Target, SprT-like domain-containing protein from *Hoylesella nanceiensis*: MTVNIEWIAQQFELFNALYFDKVLPTPLFLVSKTKTKLGWFVHKKRFTFRGFRSYDYKIGMSTHYQFTERQAKNILLHEMIHFYIAFKNIKDKSAHGPVFKRLMNQFNNEFGWELTVSVNTKDYKTNETASSAKAKKIKERLILAIE
Starting nanobody, with residues numbered sequentially along the chain: QVQLVESGGGLVQAGDSLRLSCAASGRTIGILAMAWFRQAPGKEREFVAAIKSILRSTYYADSVRGRFTISKDNAKNTVNLRMNSLKSEDTAIYYCAAMLATSGLILDLPENYDYWGQGTQVTVSS

Here is the predicted structure of the unmutated complex.
Amino acid sequence: MTVNIEWIAQQFELFNALYFDKVLPTPLFLVSKTKTKLGWFVHKKRFTFRGFRSYDYKIGMSTHYQFTERQAKNILLHEMIHFYIAFKNIKDKSAHGPVFKRLMNQFNNEFGWELTVSVNTKDYKTNETASSAKAKKIKERLILAIE
Amino acid sequence: QVQLVESGGGLVQAGDSLRLSCAASGRTIGILAMAWFRQAPGKEREFVAAIKSILRSTYYADSVRGRFTISKDNAKNTVNLRMNSLKSEDTAIYYCAAMLATSGLILDLPENYDYWGQGTQVTVSS
Repeated sequence: MTVNIEWIAQQFELFNALYFDKVLPTPLFLVSKTKTKLGWFVHKKRFTFRGFRSYDYKIGMSTHYQFTERQAKNILLHEMIHFYIAFKNIKDKSAHGPVFKRLMNQFNNEFGWELTVSVNTKDYKTNETASSAKAKKIKERLILAIE
Repeated sequence: QVQLVESGGGLVQAGDSLRLSCAASGRTIGILAMAWFRQAPGKEREFVAAIKSILRSTYYADSVRGRFTISKDNAKNTVNLRMNSLKSEDTAIYYCAAMLATSGLILDLPENYDYWGQGTQVTVSS
């Protein structure tokens, strides 16, 4: 499948309800034809002239790849762990530090997900045609990081 | 198949404390929540407490809030119910139950639980 905003939003609400007690606010959902990231999470502070007010939260997923439904769900859930850590202001030593890895391992051990820090996309199908020279270069690359 | 085995029931006096344990074994993948229900003679099963797997959020019936504590031991796949300040009204068979992630989101409905233990008797005398 190629992901779209409607699918991402629906799966986000389901996972938020199932796993995160509905505590995560709805972020801005994005799609991009990026070849180097499967998914990403961004948070930025918003400031007003009256001081700090809120965070902008964004979750994005790549449309360059044709994912299986399970692959797409694993990528989204990975980004939701980042979102949860940021939203709860939980300190971790790095983006994929001990706190992230503990949650990742819980999801894998307790629900059979296949969350990872990075993914090898060598065997992934893409939406690019044979005329794309950059697509040929990228299929030989190593594991892409999920952010 | 998931197997749930309760332990720790018994006869106690009002004001005493008791600890129930529920050991989960078999194919435990996909358990969203584990809960305790109880059934007194001639009454319907009622919700006591639940704990969700990932965040370990806890939920209690009003009748036990502040007296009972549910907890989970990740390493042993065991859910515990510590019952303090027991009353005669707490006399019941206590059942452990497990909810799959696909079954529902309402934790106090017995219909949403896919696996049940055999129960353990708790009797609180005056």

All structures, contacts and binding outcomes described here were computed by predictive models, and none was measured in an experiment.

## Variant 1: I54->T/Y59->F

The predicted effect of I54->T/Y59->F on binding, judged against the parent (the best design so far, here the starting nanobody), was a large reduction. Both mutations lay in CDR2. In the parent, the I54 side chain rested against the target's Q106, F107 and F111, while its backbone hydrogen-bonded to Q106; Y59 hydrogen-bonded to the target's D21. The variant could not be placed reliably on the target, so its new contacts are unknown. Threonine is smaller and more polar than isoleucine, and phenylalanine lacks the hydroxyl of tyrosine, so either loss may have contributed. The parent was retained.

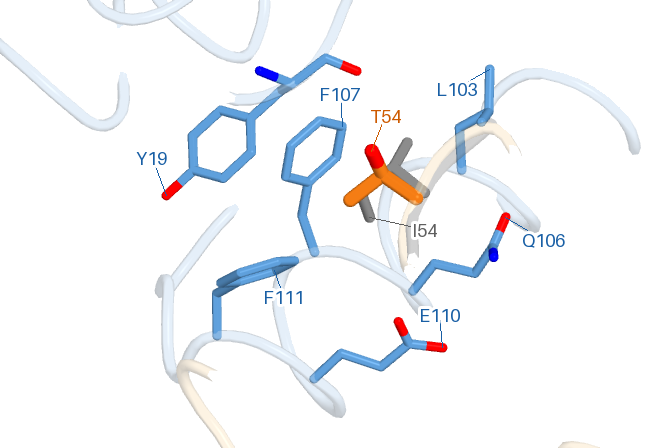
Close-up of I54->T near target residues Y19, L103, Q106, F107, E110 and F111, laid onto the parent's pose, with the old side chain gray, the new one orange and the target blue. Here and below, any dashes link polar atoms that lie close in one sampled model; a bond that most other predictions lack is treated as absent in the text.

## Variant 2: I54->R/L105->F

There was reason to expect that I54->R/L105->F would make binding to the target much weaker. I54 again supplied the CDR2 contacts with Q106, F107 and F111, and L105, in CDR3, lay against the target's A17 and L18. No dependable pose was predicted for the variant. Placing a charged arginine where isoleucine had met two phenylalanines probably carried a cost, although the exchange at L105 was not tested separately. The parent was unchanged.

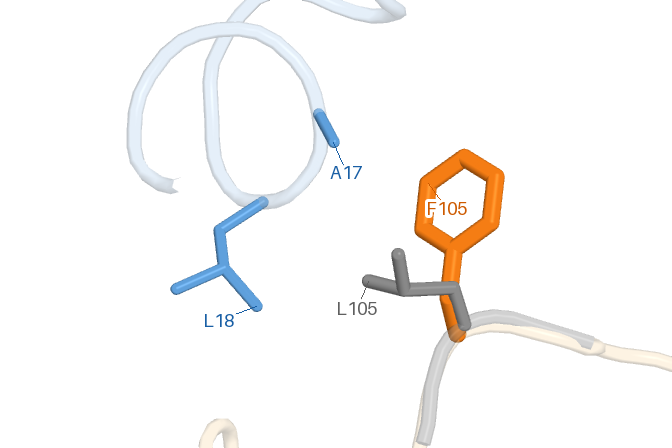
Close-up of L105->F near target residues A17 and L18, laid onto the parent's pose.

## Variant 3: I31->L/L32->F

On this prediction, I31->L/L32->F would make binding much weaker. Both residues belonged to CDR1 and sat at the edge of the interface: I31 made only slight contact with the target's E110 and F111, and L32 with L18 and F111. The mutant complex was not predicted with confidence. All the side chains involved are hydrophobic, so a change in polarity cannot be the reason; the larger aromatic ring at position 32 may have fitted poorly. The parent was kept.

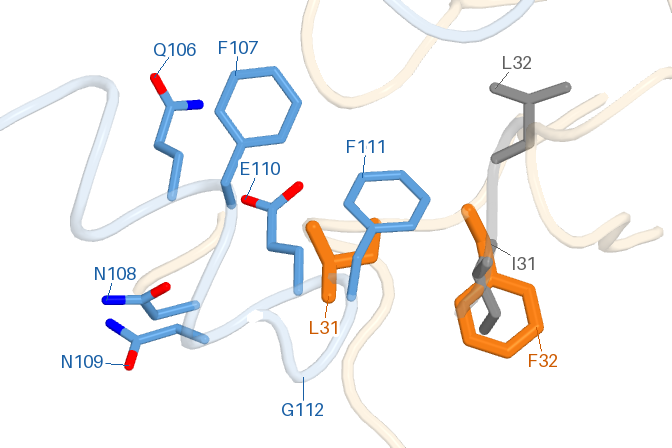
Close-up of I31->L and L32->F near target residues Q106 to G112, laid onto the parent's pose.

## Variant 4: I29->E/S53->K

The predicted effect of I29->E/S53->K on binding, relative to the parent, was a reduction. In the parent, I29 of CDR1 contacted E110 and F111 of the target, and S53 of CDR2 touched F111. The variant's contacts could not be assigned reliably. Glutamate at position 29 would bring a negative charge towards the acidic E110, so repulsion is a plausible cause, but the lysine at position 53 was introduced at the same time. Neither mutation was carried forward.

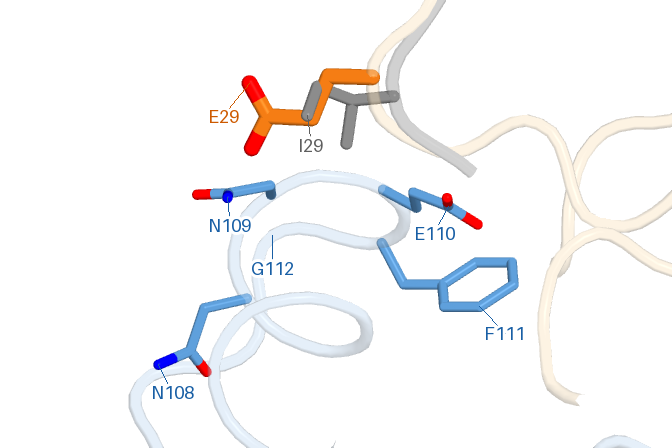
Close-up of I29->E near target residues N108, N109, E110, F111 and G112.

## Variant 5: S53->F/I54->T

There was reason to expect weaker binding from S53->F/I54->T. These neighbouring CDR2 residues both faced F111 in the parent, with I54 also reaching Q106 and F107. Again, the model gave no trustworthy arrangement of the new side chains. The mutations exchanged a small residue for a bulky aromatic one and a hydrophobic residue for a more polar one, and either change could have disturbed this surface. The parent remained in place.

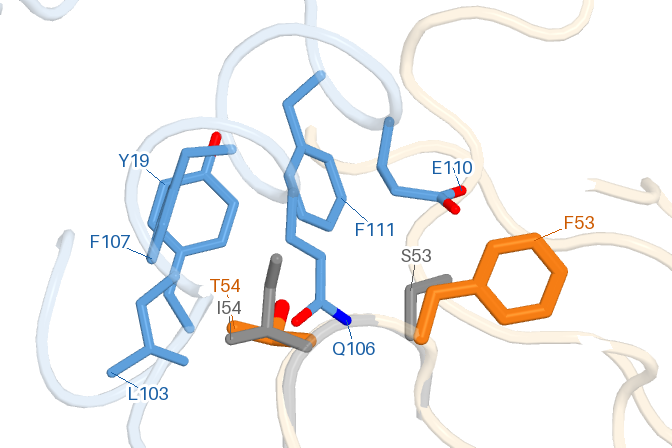
Close-up of S53->F and I54->T near target residues Y19, L103, Q106, F107, E110 and F111.

## Variant 6: L55->F/L105->R

On this prediction, L55->F/L105->R would make binding weaker. In CDR2, L55 had covered the target's F20 and Y84; F55 kept both contacts and added L103. In CDR3, however, R105 lost the steady contact that L105 had made with A17 and L18. A101 newly touched L18, but the backbone hydrogen bond from I54 to Q106 disappeared. The lost contacts may have outweighed the gains, though the two mutations cannot be separated. The parent stood.

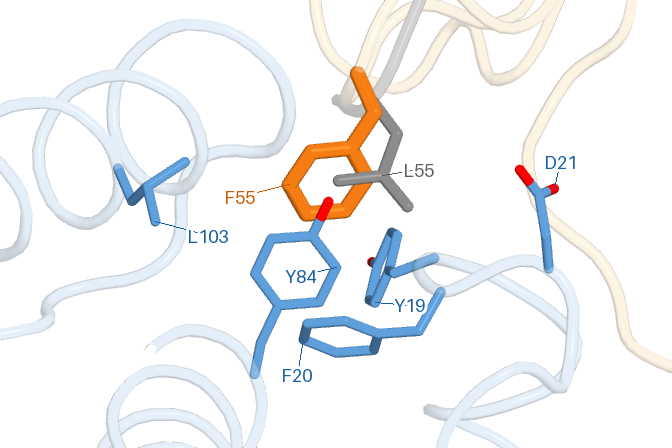
Close-up of L55->F near target residues Y19, F20, D21, Y84 and L103.

## Variant 7: R56->G/D114->N

The predicted effect of R56->G/D114->N on binding, judged against the parent, was a large improvement. R56, in CDR2, had made only marginal contact with the target's Q106, and G56 made no steady contact. D114, in CDR3, did not touch the target steadily either before or after becoming asparagine. Each mutation removed a charge, but the direct contacts do not explain the gain, nor do they show which mutation mattered. Both were carried forward, and this variant became the new parent.

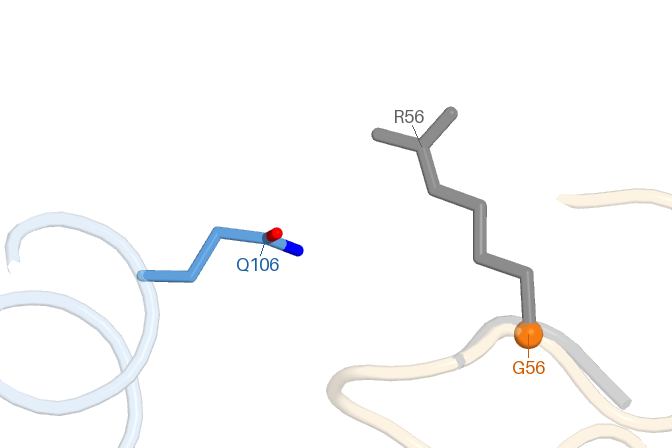
Close-up of R56->G near target residue Q106.

## Variant 8: L32->M/L55->V

There was reason to expect that L32->M/L55->V would make binding much weaker. In the new parent, L32 lay against the target's L18, and M32 did the same; V55 likewise kept the contacts of L55 with F20 and Y84. The differences appeared elsewhere: K52 lost its hydrogen bond to the backbone of L18, and the I54 backbone lost its bond to Q106. Valine is smaller than leucine and may have filled its site less well. The parent was retained.

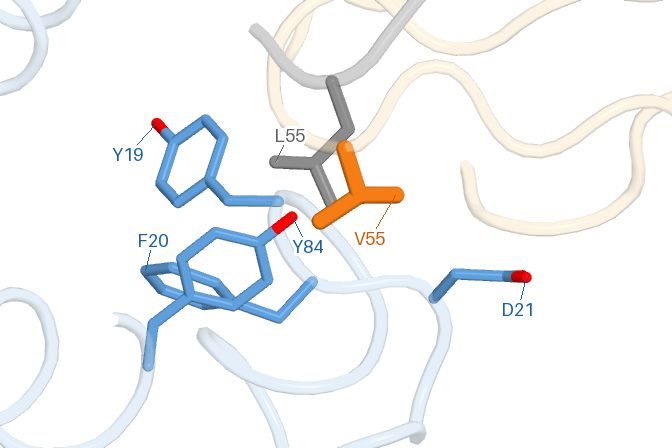
Close-up of L55->V near target residues Y19, F20, D21 and Y84.

## Variant 9: G30->L/L55->Y

On this prediction, G30->L/L55->Y would make binding much weaker. G30, in CDR1, had formed a backbone-to-backbone hydrogen bond with the target's E110, while L55 covered F20 and Y84. No reliable pose was obtained for the variant. Leucine adds bulk where glycine has no side chain, and tyrosine brings a polar hydroxyl to a largely hydrophobic contact, so both positions are possible sources of the loss. The parent did not change.

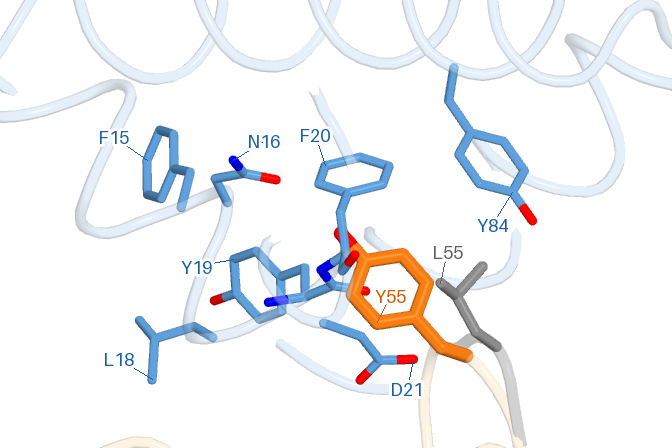
Close-up of L55->Y near target residues F15, N16, L18, Y19, F20, D21 and Y84, laid onto the parent's pose.

## Variant 10: I31->D/L105->M

The predicted effect of I31->D/L105->M on binding, compared with the parent, was a large reduction. I31 lightly touched E110 and F111, and L105 lay against A17 and L18. The variant was not docked with confidence. Methionine is hydrophobic like leucine, whereas aspartate would place a negative charge near the acidic E110; the CDR1 mutation is therefore the likelier cause, though this was not isolated. The parent was kept.

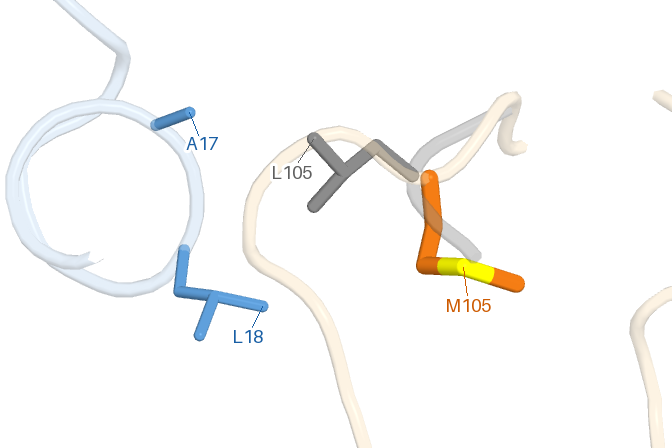
Close-up of L105->M near target residues A17 and L18, laid onto the parent's pose.

## Variant 11: S53->K/S57->H

There was reason to expect much weaker binding from S53->K/S57->H, even though several contacts were gained. K53 formed a salt bridge with the target's E110 in place of the contact between S53 and F111. H57 kept the hydrogen bond of S57 to D21 and touched that residue more extensively. I29 reached G112 and I54 reached E110, but the I54 backbone bond to Q106 was lost. The new charge pairing apparently did not compensate for the rearrangement. The parent remained the reference.

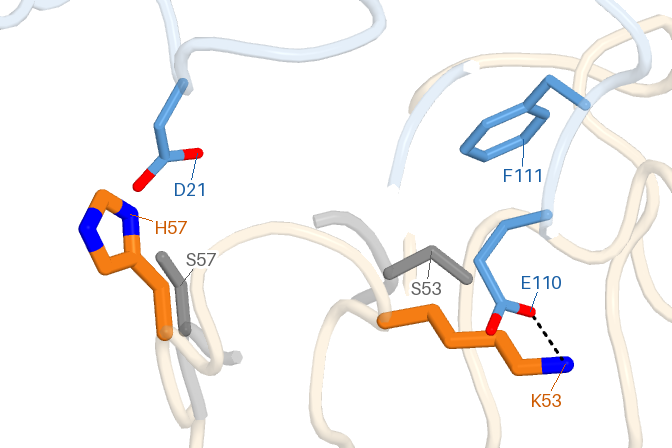
Close-up of S53->K and S57->H near target residues D21, E110 and F111.

## Variant 12: T28->V/L105->R

On this prediction, T28->V/L105->R would make binding no different. T28, in CDR1, had grazed E110, and V28 lost even that. R105 maintained the contact with A17 and L18, and A101 gained one with F111. The long arginine side chain includes a hydrophobic stretch, which may explain how it could stand in for leucine here. With no predicted gain, the parent was not replaced.

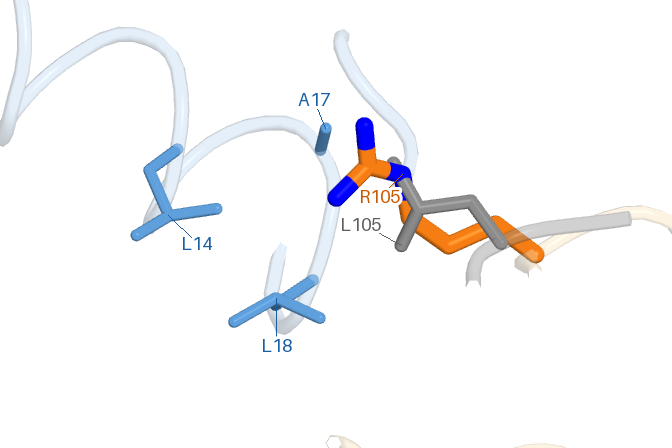
Close-up of L105->R near target residues L14, A17 and L18.

## Variant 13: I31->T/L32->I

The predicted effect of I31->T/L32->I on binding, measured against the parent, was a reduction. T31 kept the slight contact of I31 with E110 and F111. I32 moved from L18 to Y19 and F111. Hydrophobic contact was thus redirected rather than abolished, and losing the contact with L18 may have been unfavourable. The smaller, more polar T31 could also have contributed. The parent was retained.

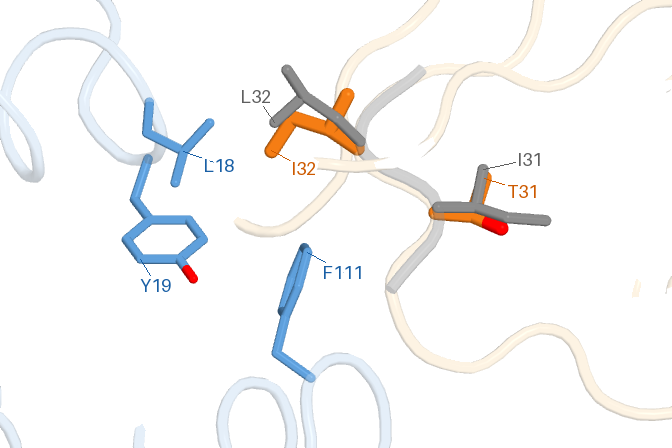
Close-up of I31->T and L32->I near target residues L18, Y19 and F111.

## Variant 14: K52->R/L109->R

There was reason to expect that K52->R/L109->R would make binding stronger. K52, in CDR2, had formed a salt bridge with the target's D21 and hydrogen bonds to the backbone of A17 and L18. R52 preserved all of these and made broader contact with D21, which may have favoured it. The hydrogen bond from Y59 to D21 was lost. Position 109, in CDR3, had no steady target contact before or after mutation, so its share remains unknown. Both mutations were carried forward in a new parent.

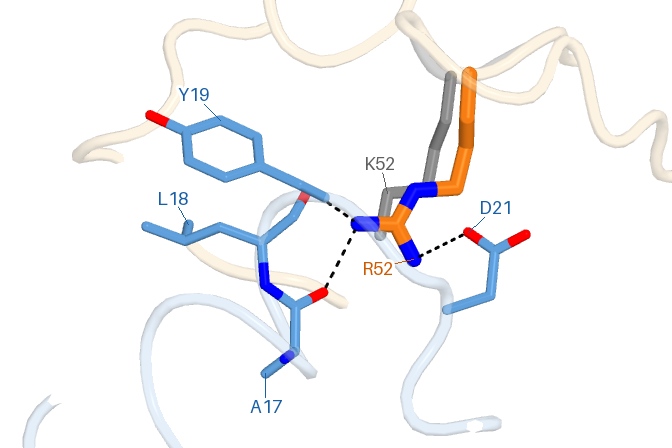
Close-up of K52->R near target residues A17, L18, Y19 and D21.

## Variant 15: R52->A/L55->N

On this prediction, R52->A/L55->N would make binding much weaker. R52 held D21 and the backbone of A17 and L18, while L55 covered F20 and Y84. The variant had no well-defined predicted pose. Alanine cannot supply the positive charge that paired with D21, and asparagine is polar where leucine was hydrophobic, so both changes plausibly did harm. The parent was unchanged.

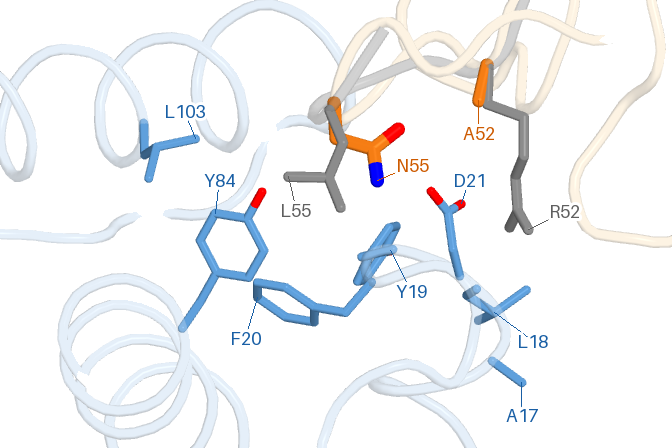
Close-up of R52->A and L55->N near target residues A17, L18, Y19, F20, D21, Y84 and L103, laid onto the parent's pose.

## Variant 16: S53->R/I54->A

The predicted effect of S53->R/I54->A on binding, relative to the parent, was a reduction. R53 kept the contact with F111, added E110 and gained a backbone hydrogen bond to Q106. A54 retained its own backbone bond to Q106 and the contact with F111, but exchanged side-chain contact with Q106 and F107 for Y19. I29 also reached G112. Alanine's smaller hydrophobic surface may have outweighed the gains. The parent was kept.

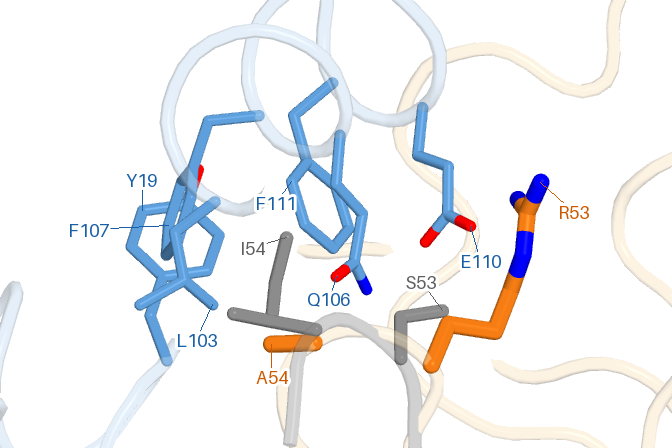
Close-up of S53->R and I54->A near target residues Y19, L103, Q106, F107, E110 and F111.

## Variant 17: L55->Y/L105->K

There was reason to expect that L55->Y/L105->K would make binding much weaker. The parent's leucines covered F20 and Y84 from CDR2, and A17 and L18 from CDR3. The replacements could not be positioned with confidence. Each introduced a polar or charged group into a hydrophobic contact, which may have been unfavourable, but their separate effects were not resolved. The parent stood.

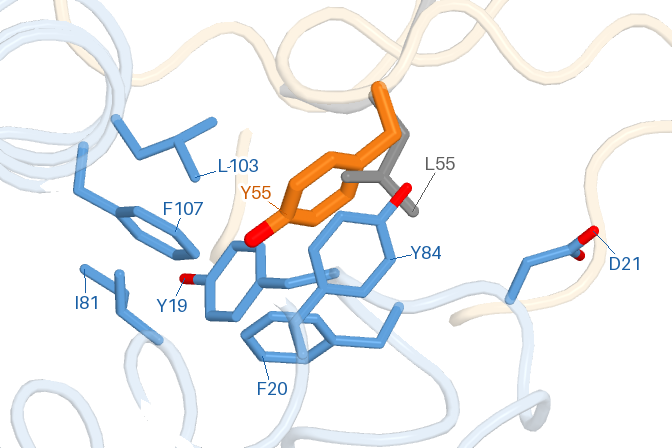
Close-up of L55->Y near target residues Y19, F20, D21, I81, Y84, L103 and F107.

## Variant 18: L32->I/I54->V

On this prediction, L32->I/I54->V would make binding weaker. I32 kept L18 and added Y19 and F111. V54 preserved every listed contact of I54, including the backbone bond to Q106. S53 gained a hydrogen bond to E110, while I29 lost its contact with that residue. Valine's slightly smaller side chain may have filled the site less completely, but the contacts do not clearly account for the result. The parent was retained.

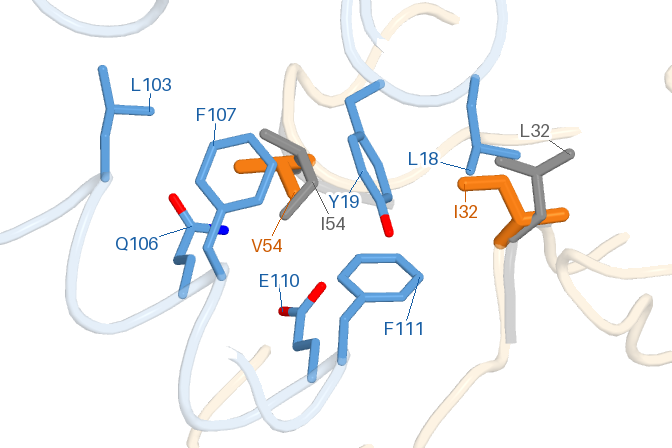
Close-up of L32->I and I54->V near target residues L18, Y19, L103, Q106, F107, E110 and F111.

## Final design and lessons for this target

The best design overall was the parent established by variant 14, which carried R56->G, D114->N, K52->R and L109->R. Its predicted binding was far stronger than that of the starting nanobody.

Final nanobody: QVQLVESGGGLVQAGDSLRLSCAASGRTIGILAMAWFRQAPGKEREFVAAIRSILGSTYYADSVRGRFTISKDNAKNTVNLRMNSLKSEDTAIYYCAAMLATSGLILDRPENYNYWGQGTQVTVSS

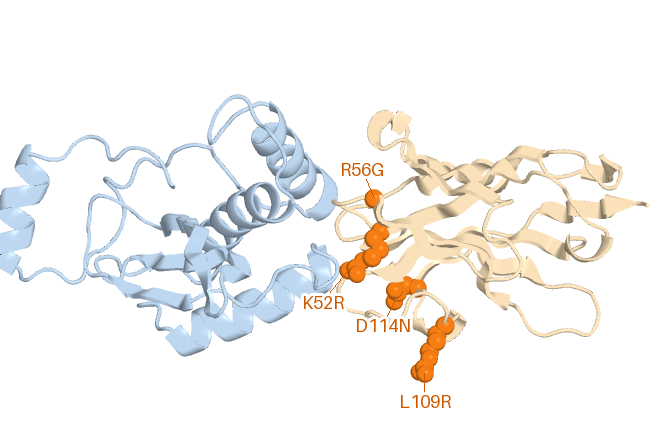
The whole final complex, with the target pale blue, the binder pale orange and the side chains that differ from the start shown as orange spheres.

The predictions favor a binder whose CDR2 carries much of the interface. Position 52 should be positively charged to pair with the target's D21, with arginine preferred over lysine, although that gain came together with L109->R. Position 54 calls for a full-sized hydrophobic residue against Q106, F107 and F111: T, R, A and V all accompanied losses. Position 55 is best left as leucine over F20 and Y84, since F, V, Y and N all appeared in weaker variants. At position 53, small serine was favored over F, K or R, even where the larger residues gained contacts. S57 usefully hydrogen-bonds to D21.

In CDR1, the predictions favor hydrophobic I29, G30 with its backbone bond to E110, and L32 against L18. Acidic residues near E110 are best avoided. Position 105 suits leucine against A17 and L18, but tolerated arginine in one pairing. Because every variant combined two mutations, these preferences remain provisional. The large gain from R56->G/D114->N is also a reminder that residues with little or no direct contact can matter for reasons the contacts do not reveal.